Tuning an antibody against SdhE

The target is the FAD assembly factor SdhE from a Gammaproteobacteria bacterium: MEEDERKARWRSRRGLLELDLILVPFVENCFAGLPERLRRDYLDLLTADDVDAYAWLTSSESAPGRYKRIVDVIKQSVGGDFEKA

The starting binder is an antibody Fv: VH: QVQLVESGGGVVRPGRSLRLSCAASGFTYSTYEDNWVRQAPGKGLEWVAYINSIRGTKFYRDSVKGRFTISRDDSKNTLYLQMNSLRTEDTAVYYCARIEYYYDSSSGTFVYSDVWGLGTTVTVSS VL: DIVMTQSPLSLSVTPGEPASISCRSSQSSEGWLADLLLDWYLQKPGHSPQLLIYLLSNRASGVPDRFSGSGSGTEYTLKISRVEAEDVGVYYCMQHQLFPLTFGQGTKLEIK

Backbone model:
């Protein structure tokens, strides 16, 4: 397993169930297929505060510009993948 | 077998403090959420405070912010609720509750289970 | 805060008959998550609460298949296809989409 993928899998487990419901399936199913730039953006997103990240990912607040692209990618993929569970 | 056991309840006057403890045993997962939930006599359930296992993120209901502090001592596997400046409306049975969960990648689903303690009674009266 | 409103608040059911409990939220789930993150709990007389249904429709371990959960938008339902004596207690819905976590008022189920 690639080092970035290992980091992403470990860091996507936030312990906040509501956020893990989004991030864990994304990293399991989508992360490895991302272009390098989006993989870096995802790892950067994981440095954000959990309350803020959850608000962005559920659209209750707008994501800041540096996170907007990766947040949009996650929202598009999880909407379909999460429901098929 | 998994178990949560609360202690530290009692009868106190308004303005005083109590510390509730919740001792955990038998749990095997590293990802879990702990909550304090209270139930006033004859009333429904009311969430009080939250802490998670991974990042230690905390949340409180507005009516207890600044007065109550949730914390955990991992070496003792014990959850705490420090309750300061107690008010009569804090009178309730206090439950600790743990949700353990994991993502099953083969089924693409989350699986979770709960454990609740039996509760400890806090009575705040003049 | 998301307010959860249950109805009925009290329910008296003949053994073997179905029961239905509804839970309405003051806010709908918006965006790409289809439904509110909603769980159902049962508190049997003299006991602590216990999880019945998690994430709308998943039965907790050991919960009989006569219990089912459904709903969308602002309306959510717990159904019991055939009520048994062991089902007595108070049923609560609980949302965990947004903090603070909030419960409905509870629905007391009794046997006629």
């Amino acid at each position: 397993m690639e080092e970035d993928e290992r980091k992403a899998r470990w860091r996507s487990r936030r312990g906040l169930l509501e956020l893990d419901l989004i991030l864990v399936p994304f990293v399991e199913n989508c992360f490895a297929g991302l272009p390098e730039r989006l993989r870096r953006d995802y790892l950067d997103l994981l440095t954000a505060d959990d309350v803020d990240a959850y608000a962005w990912l559920t659209s209750s607040e707008s994501a800041p510009g540096r996170y907007k692209r990766i947040v949009d990618v996650i929202k598009q993929s999880v909407g379909g993948d999460f429901e098929k569970a | 077998q998994v178990q949560l056991v609360e202690s530290g309840g009692g009868v106190v006057r308004p303005g005083r403090s109590l510390r509730l403890s919740c001792a955990a045993s038998g749990f095997t997962y590293s990802t879990y959420e702990d909550n304090w939930v209270r139930q006033a006599p004859g009333k429904g359930l009311e969430w009080v405070a939250y802490i998670n296992s991974i990042r230690g993120t905390k949340f409180y209901r507005d009516s207890v912010k600044g007065r109550f502090t949730i914390s955990r001592d991992d070496s003792k596997n014990t959850l705490y609720l420090q309750m300061n400046s107690l008010r009569t409306e804090d009178t309730a049975v206090y439950y600790c509750a743990r949700i353990e969960y994991y993502y099953d990648s083969s089924s693409g689903t989350f699986v979770y289970s709960d454990v609740w303690g039996l509760g400890t009674t806090v009575t705040v009266s003049s | 805060d998301i307010v959860m409103t249950q109805s009925p608040l009290s329910l008296s059911v003949t053994p073997g008959e179905p029961a239905s409990i509804s839970c309405r939220s003051s806010q709908s789930s918006e965006g790409w998550l289809a439904d509110l993150l909603l769980d159902w709990y049962l508190q049997k007389p003299g006991h602590s609460p216990q999880l019945l249904i998690y994430l709308l429709s998943n039965r907790a371990s050991g919960v009989p298949d006569r219990f089912s959960g459904s709903g969308s938008g602002t309306e959510y339902t717990l159904k019991i296809s055939r009520v048994e004596a062991e089902d007595v207690g108070v049923y609560y819905c609980m949302q965990h989409q947004l903090f603070p976590l909030t419960f409905g008022q509870g629905t007391k189920l009794e046997i006629k």

The site centres on a target loop, Arg13 to Leu16, and the helical stretch from Leu17 to Asn29, where greasy and acidic side chains mix. Asp50, Val51, Tyr54 and the helix around Val78 also take part. Binder residues carry H: for the heavy chain or L: for the light, while target residues have no prefix, and numbering runs sequentially along each chain. Every structure and outcome here comes from computation, with no laboratory measurement behind it.

1. Problem: H:Asn52, in CDR-H2, rests against Gly15 and hydrogen-bonds to its backbone. Does H:Asn52Tyr improve affinity? Solution: No, predicted affinity drops. The mutant cannot be placed reliably on the target, so its contacts are unknown. A bulky ring probably fits poorly where a small amide meets the loop's backbone.

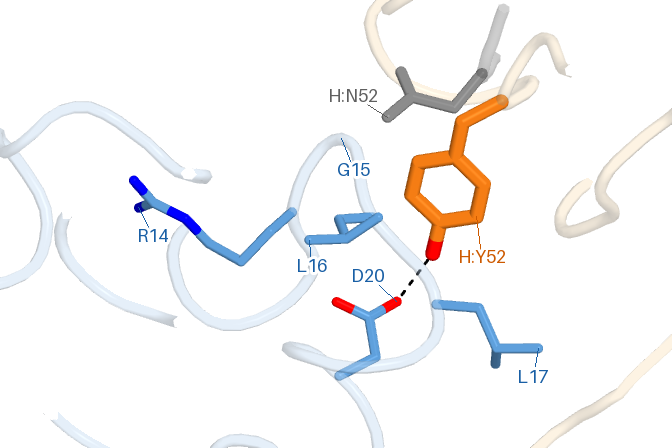
H:Asn52Tyr, with the old side chain gray, the new one orange, and target residues Arg14 to Leu17 and Asp20 blue. In every panel, a dashed line is a polar contact in that particular model; the text follows the consensus of the predictions, so the two can differ.

2. Problem: H:Gly108, in CDR-H3, has no lasting contact with the target. Is the effect of H:Gly108Pro positive, negative or null? Solution: Strongly negative for predicted binding, and no dependable complex emerges. Glycine allows backbone angles that proline forbids, so the change may distort the loop that presents the neighbouring aromatic residues.

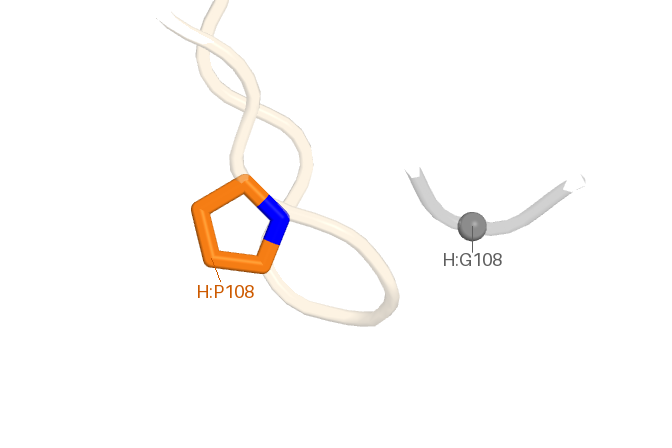
H:Gly108Pro, with the old binder overlaid on the new pose and no target residue near enough to draw.

3. Problem: H:Ser113, also in CDR-H3, makes no consistent target contact either. How does H:Ser113Met rate as a modification? Solution: Very harmful, most likely, to modelled binding. The docking becomes uncertain, and no lost contact of the serine explains it. Perhaps the longer methionine crowds the base of the loop.

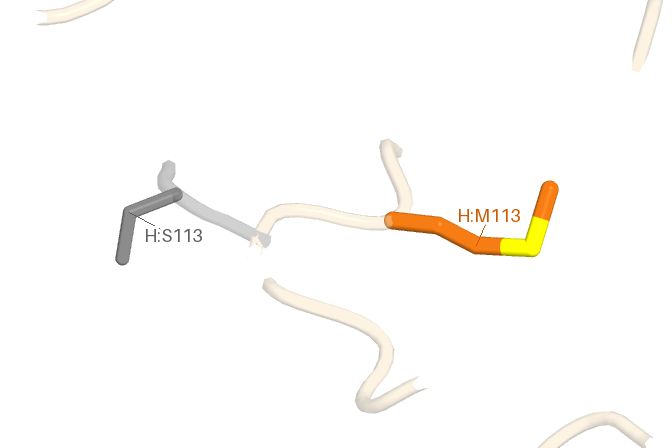
H:Ser113Met, with the old binder superposed on the new pose and no target residue in range.

4. Problem: H:Ser107 is another CDR-H3 residue without a steady partner on the target. Does H:Ser107Asn help or hurt? Solution: Neither, in the prediction. The asparagine finds no partner, suggesting that either small polar residue will do. Elsewhere, gains such as a hydrogen bond from H:Thr57 to Asp50 come with the loss of L:Leu33's contact with Phe82. The starting design remains the running best.

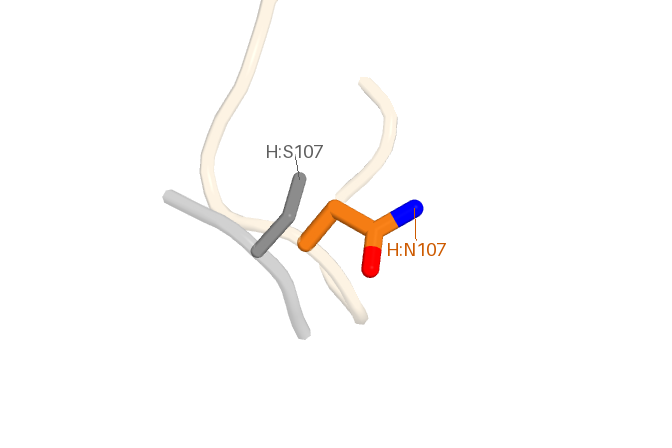
H:Ser107Asn, with no target residue close enough to show.

5. Problem: L:Leu37, in CDR-L1, lies against Glu18 and Leu21. Would L:Leu37Arg improve affinity? Solution: No, predicted affinity is steady, and the change is not kept. Arginine retains both contacts and forms a salt bridge with Glu18, while L:Phe99 engages Tyr54 and L:Leu33 leaves Phe82. The cost of stripping water from the charges may cancel what the bridge earns.

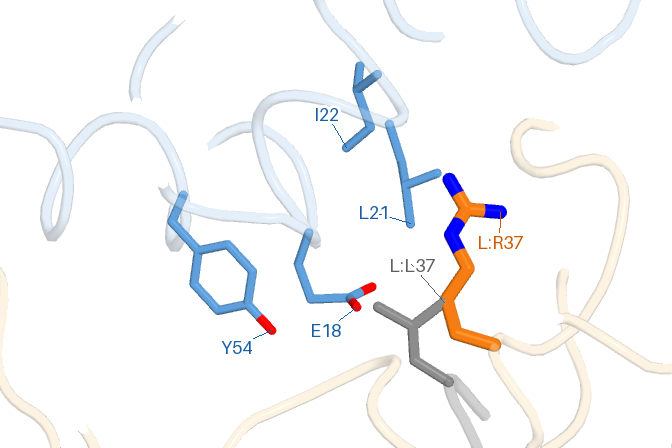
L:Leu37Arg beside target residues Glu18, Leu21, Ile22 and Tyr54.

6. Problem: L:His96, in CDR-L3, presses against Glu18 and hydrogen-bonds to it. Is the effect of L:His96Asn positive, negative or null? Solution: Negative for computed affinity. Asparagine only grazes Leu17 and Glu18, and new hydrogen bonds elsewhere, to Arg14, Asp50 and Tyr54, do not compensate. The shorter side chain seems unable to hold the carboxylate as histidine does.

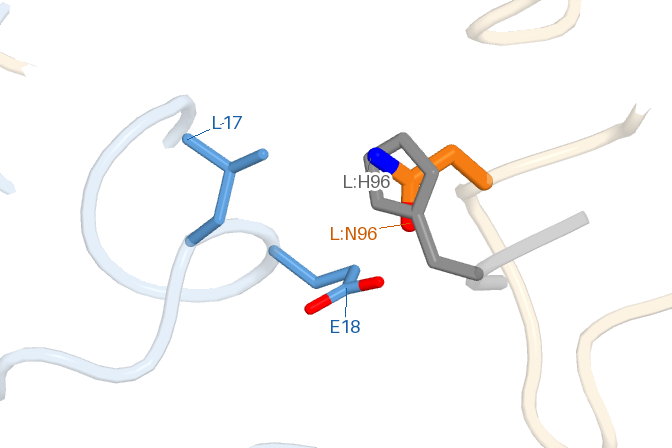
L:His96Asn with target residues Leu17 and Glu18.

7. Problem: H:Tyr103, in CDR-H3, covers Val24, Pro25 and Glu28. How would you rate H:Tyr103Asn? Solution: Most likely very harmful, with predicted binding far weaker. No trustworthy arrangement of the partners results. Valine and proline offer a nonpolar surface that suits a broad ring, and a small amide probably leaves it uncovered.

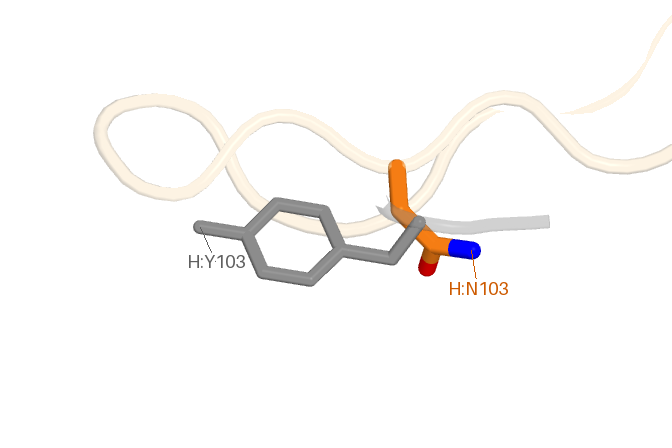
H:Tyr103Asn, with the old binder laid over the new pose and no target residue within drawing distance.

8. Problem: H:Tyr101, in CDR-H3, sits against Leu17 and Asp20, hydrogen-bonding to Asp20 and to the backbone of Gly15 and Leu17. Does H:Tyr101Asn help or hurt? Solution: It hurts predicted binding badly, leaving the binder's position in doubt. Asparagine can form hydrogen bonds too, but it presumably lacks the reach and surface to replace this tyrosine.

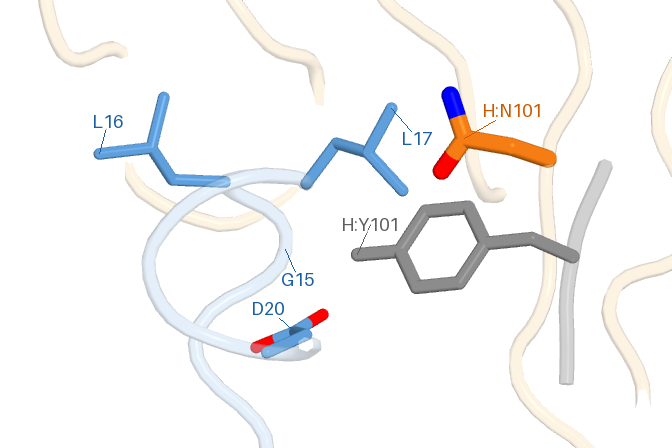
H:Tyr101Asn among target residues Gly15, Leu16, Leu17 and Asp20.

9. Problem: H:Arg55, in CDR-H2, forms a salt bridge with Asp50 but also leans on the like-charged Arg14. Does H:Arg55Asn improve affinity? Solution: No, modelled affinity holds level, so arginine stays. Asparagine hydrogen-bonds to Asp50, while H:Asn52 loses its bond to Gly15 and L:Leu37 parts from Leu21. Relief from repulsion may roughly offset these losses and the missing salt bridge.

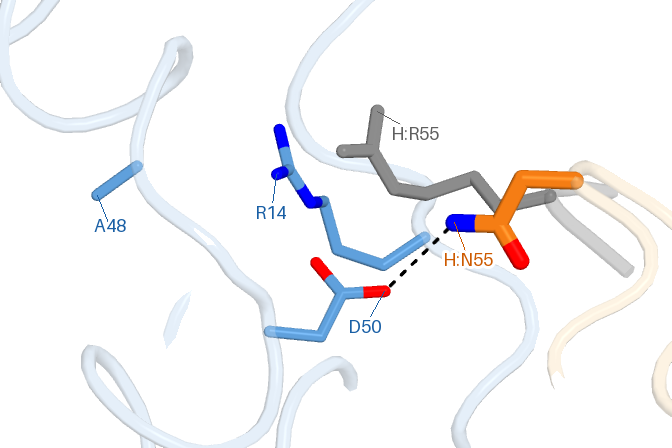
H:Arg55Asn with target residues Arg14, Ala48 and Asp50.

10. Problem: H:Ser30, in CDR-H1, only brushes Arg13. Is the effect of H:Ser30Asp positive, negative or null? Solution: Positive for predicted affinity, and this mutant becomes the running best. Aspartate forms a salt bridge with Arg13, although L:Leu37 loses touch with Leu21. The likely gain is a matched charge pair at a position with little to give up.

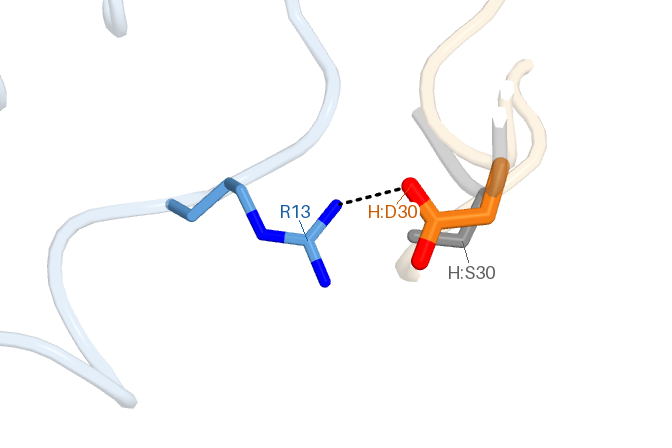
H:Ser30Asp next to target residue Arg13.

11. Problem: H:Tyr112, in CDR-H3, rests on Leu17. How does H:Tyr112Leu rate against the running best? Solution: Beneficial, most likely, as computed binding improves. The change joins H:Ser30Asp in the running best. Leucine touches the same target residue, so the contacts alone do not explain the gain. A compact aliphatic side chain may simply nest better against Leu17.

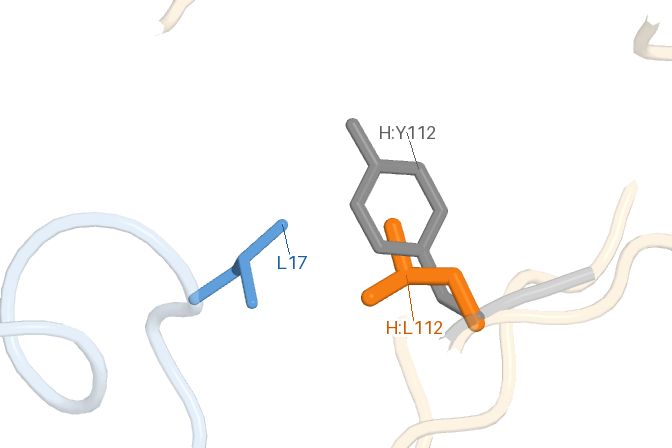
H:Tyr112Leu next to target residue Leu17.

12. Problem: L:Gln97, in CDR-L3, makes only glancing contact with Tyr54 in the running best. Does L:Gln97Asp help or hurt? Solution: It hurts predicted binding severely, and the complex no longer has a reliable geometry. So slight a contact hardly accounts for that. An added negative charge may be unwelcome near this partly acidic surface, or glutamine may support its own loop.

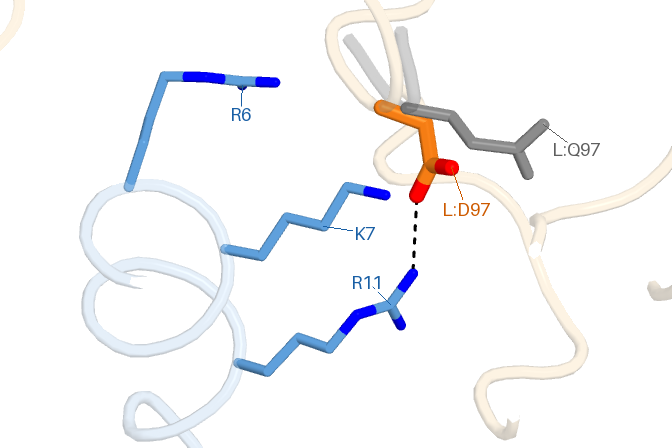
L:Gln97Asp, with the old binder overlaid on the new pose and target residues Arg6, Lys7 and Arg11.

13. Problem: H:Arg55 still pairs with Asp50 and lies beside Arg14. Can H:Arg55Glu improve affinity? Solution: No, predicted affinity drops steeply, with no credible binding mode. Glutamate might attract Arg14, but it would also face Asp50. Since neutral asparagine is tolerated, repulsion from Asp50 is a likelier cause than simply losing the salt bridge.

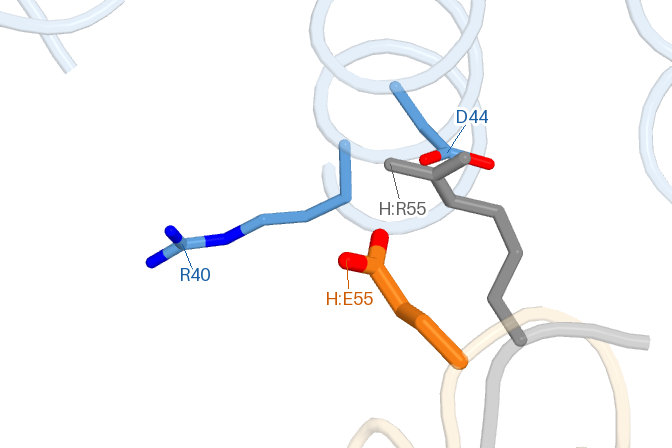
H:Arg55Glu, with the old binder superposed on the new pose and target residues Arg40 and Asp44.

14. Problem: H:Phe110, in CDR-H3, spans Asp20, Leu21, Val24 and Pro25. Is the effect of H:Phe110Ile positive, negative or null? Solution: Negative by a wide margin in the prediction. Isoleucine reaches only Leu21. Being hydrophobic is apparently not enough here, where a flat ring can bridge successive turns of the helix.

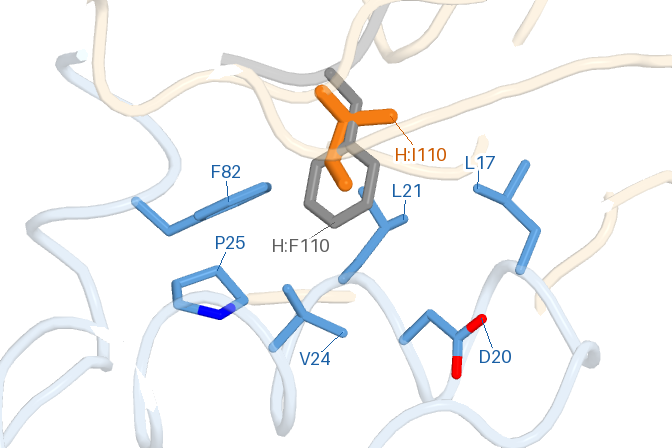
H:Phe110Ile among target residues Leu17, Asp20, Leu21, Val24, Pro25 and Phe82.

15. Problem: With H:Phe110 again covering that patch from Asp20 to Pro25, how does H:Phe110Val rate? Solution: Very harmful, most likely, to modelled binding. Valine just skims Leu17 and Leu21. H:Tyr50 also loses its hydrogen bond to Gly15 and H:Tyr103 slips off Glu28, though L:Phe99 picks up Tyr54. Both branched replacements appear too small for the space.

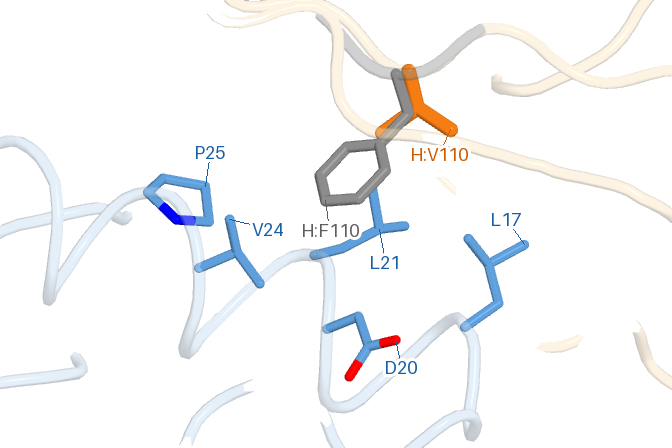
H:Phe110Val among target residues Leu17, Asp20, Leu21, Val24 and Pro25.

16. Problem: L:Phe99, in CDR-L3, nestles against Leu16. Does L:Phe99Leu help or hurt? Solution: It hurts computed binding greatly. Leucine keeps no regular contact with the target, which suggests that the ring's length is needed to reach Leu16.

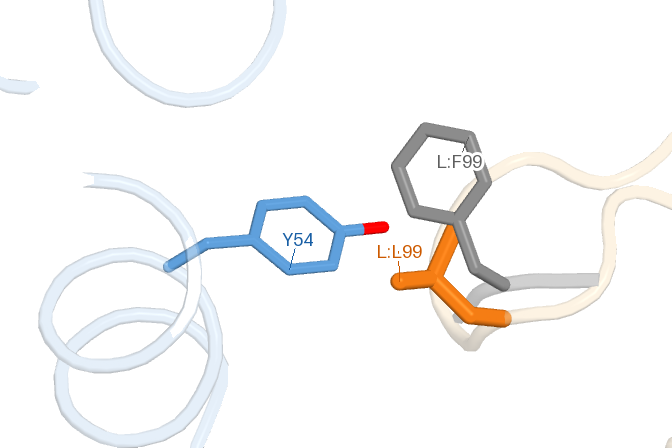
L:Phe99Leu, with the old binder laid over the new pose and target residue Tyr54.

17. Problem: L:Leu55, in CDR-L2, touches Leu21. Does L:Leu55Phe improve affinity? Solution: No, predicted affinity drops. Phenylalanine reaches Leu17 as well as Leu21, but H:Tyr101 loses its hydrogen bond to the Leu17 backbone. The extra bulk may disturb an interaction worth more than the added packing.

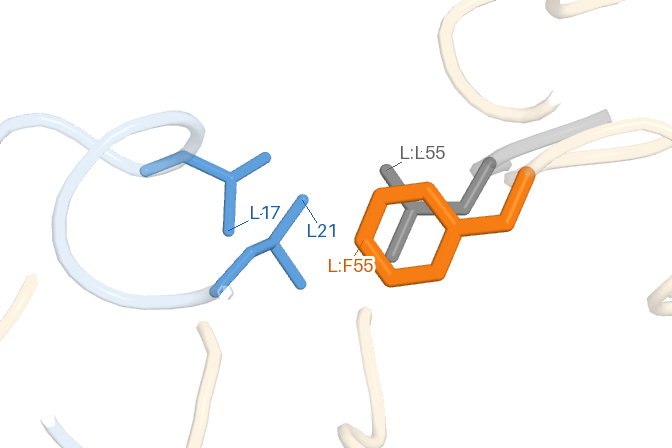
L:Leu55Phe with target residues Leu17 and Leu21.

The best design overall carries H:Ser30Asp and H:Tyr112Leu, and is predicted to bind far better than the start, with a confidently modelled interface: VH: QVQLVESGGGVVRPGRSLRLSCAASGFTYDTYEDNWVRQAPGKGLEWVAYINSIRGTKFYRDSVKGRFTISRDDSKNTLYLQMNSLRTEDTAVYYCARIEYYYDSSSGTFVLSDVWGLGTTVTVSS VL: DIVMTQSPLSLSVTPGEPASISCRSSQSSEGWLADLLLDWYLQKPGHSPQLLIYLLSNRASGVPDRFSGSGSGTEYTLKISRVEAEDVGVYYCMQHQLFPLTFGQGTKLEIK

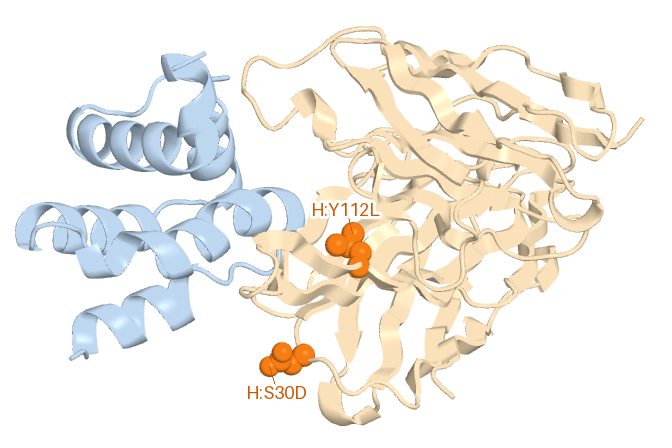
The final complex, with the target pale blue, the binder pale orange, and the side chains from H:Ser30Asp and H:Tyr112Leu as orange spheres.

So what does SdhE want from a binder? The predictions favor an aromatic core: H:Tyr101 bonding to Asp20 and the backbone around Gly15, H:Tyr103 and H:Phe110 covering the helix near Val24 and Pro25, and L:Phe99 reaching Leu16. Beside that core they prefer leucine to the rings tried, with H:Leu112 on Leu17 and L:Leu55 on Leu21.

Among polar contacts, they favor the acidic H:Asp30 opposite Arg13, the small H:Asn52 against Gly15, and L:His96 at Glu18. Opposite Asp50, either H:Arg55 or asparagine serves. An extra salt bridge is no guarantee, since L:Leu37Arg adds one without a predicted gain.

The predictions argue against shrinking the core aromatics, putting rings in place of H:Asn52 or L:Leu55, and putting acids in place of H:Arg55 or L:Gln97. They also favor keeping H:Gly108 and H:Ser113, which have no steady hold on the target but may shape the loop that does.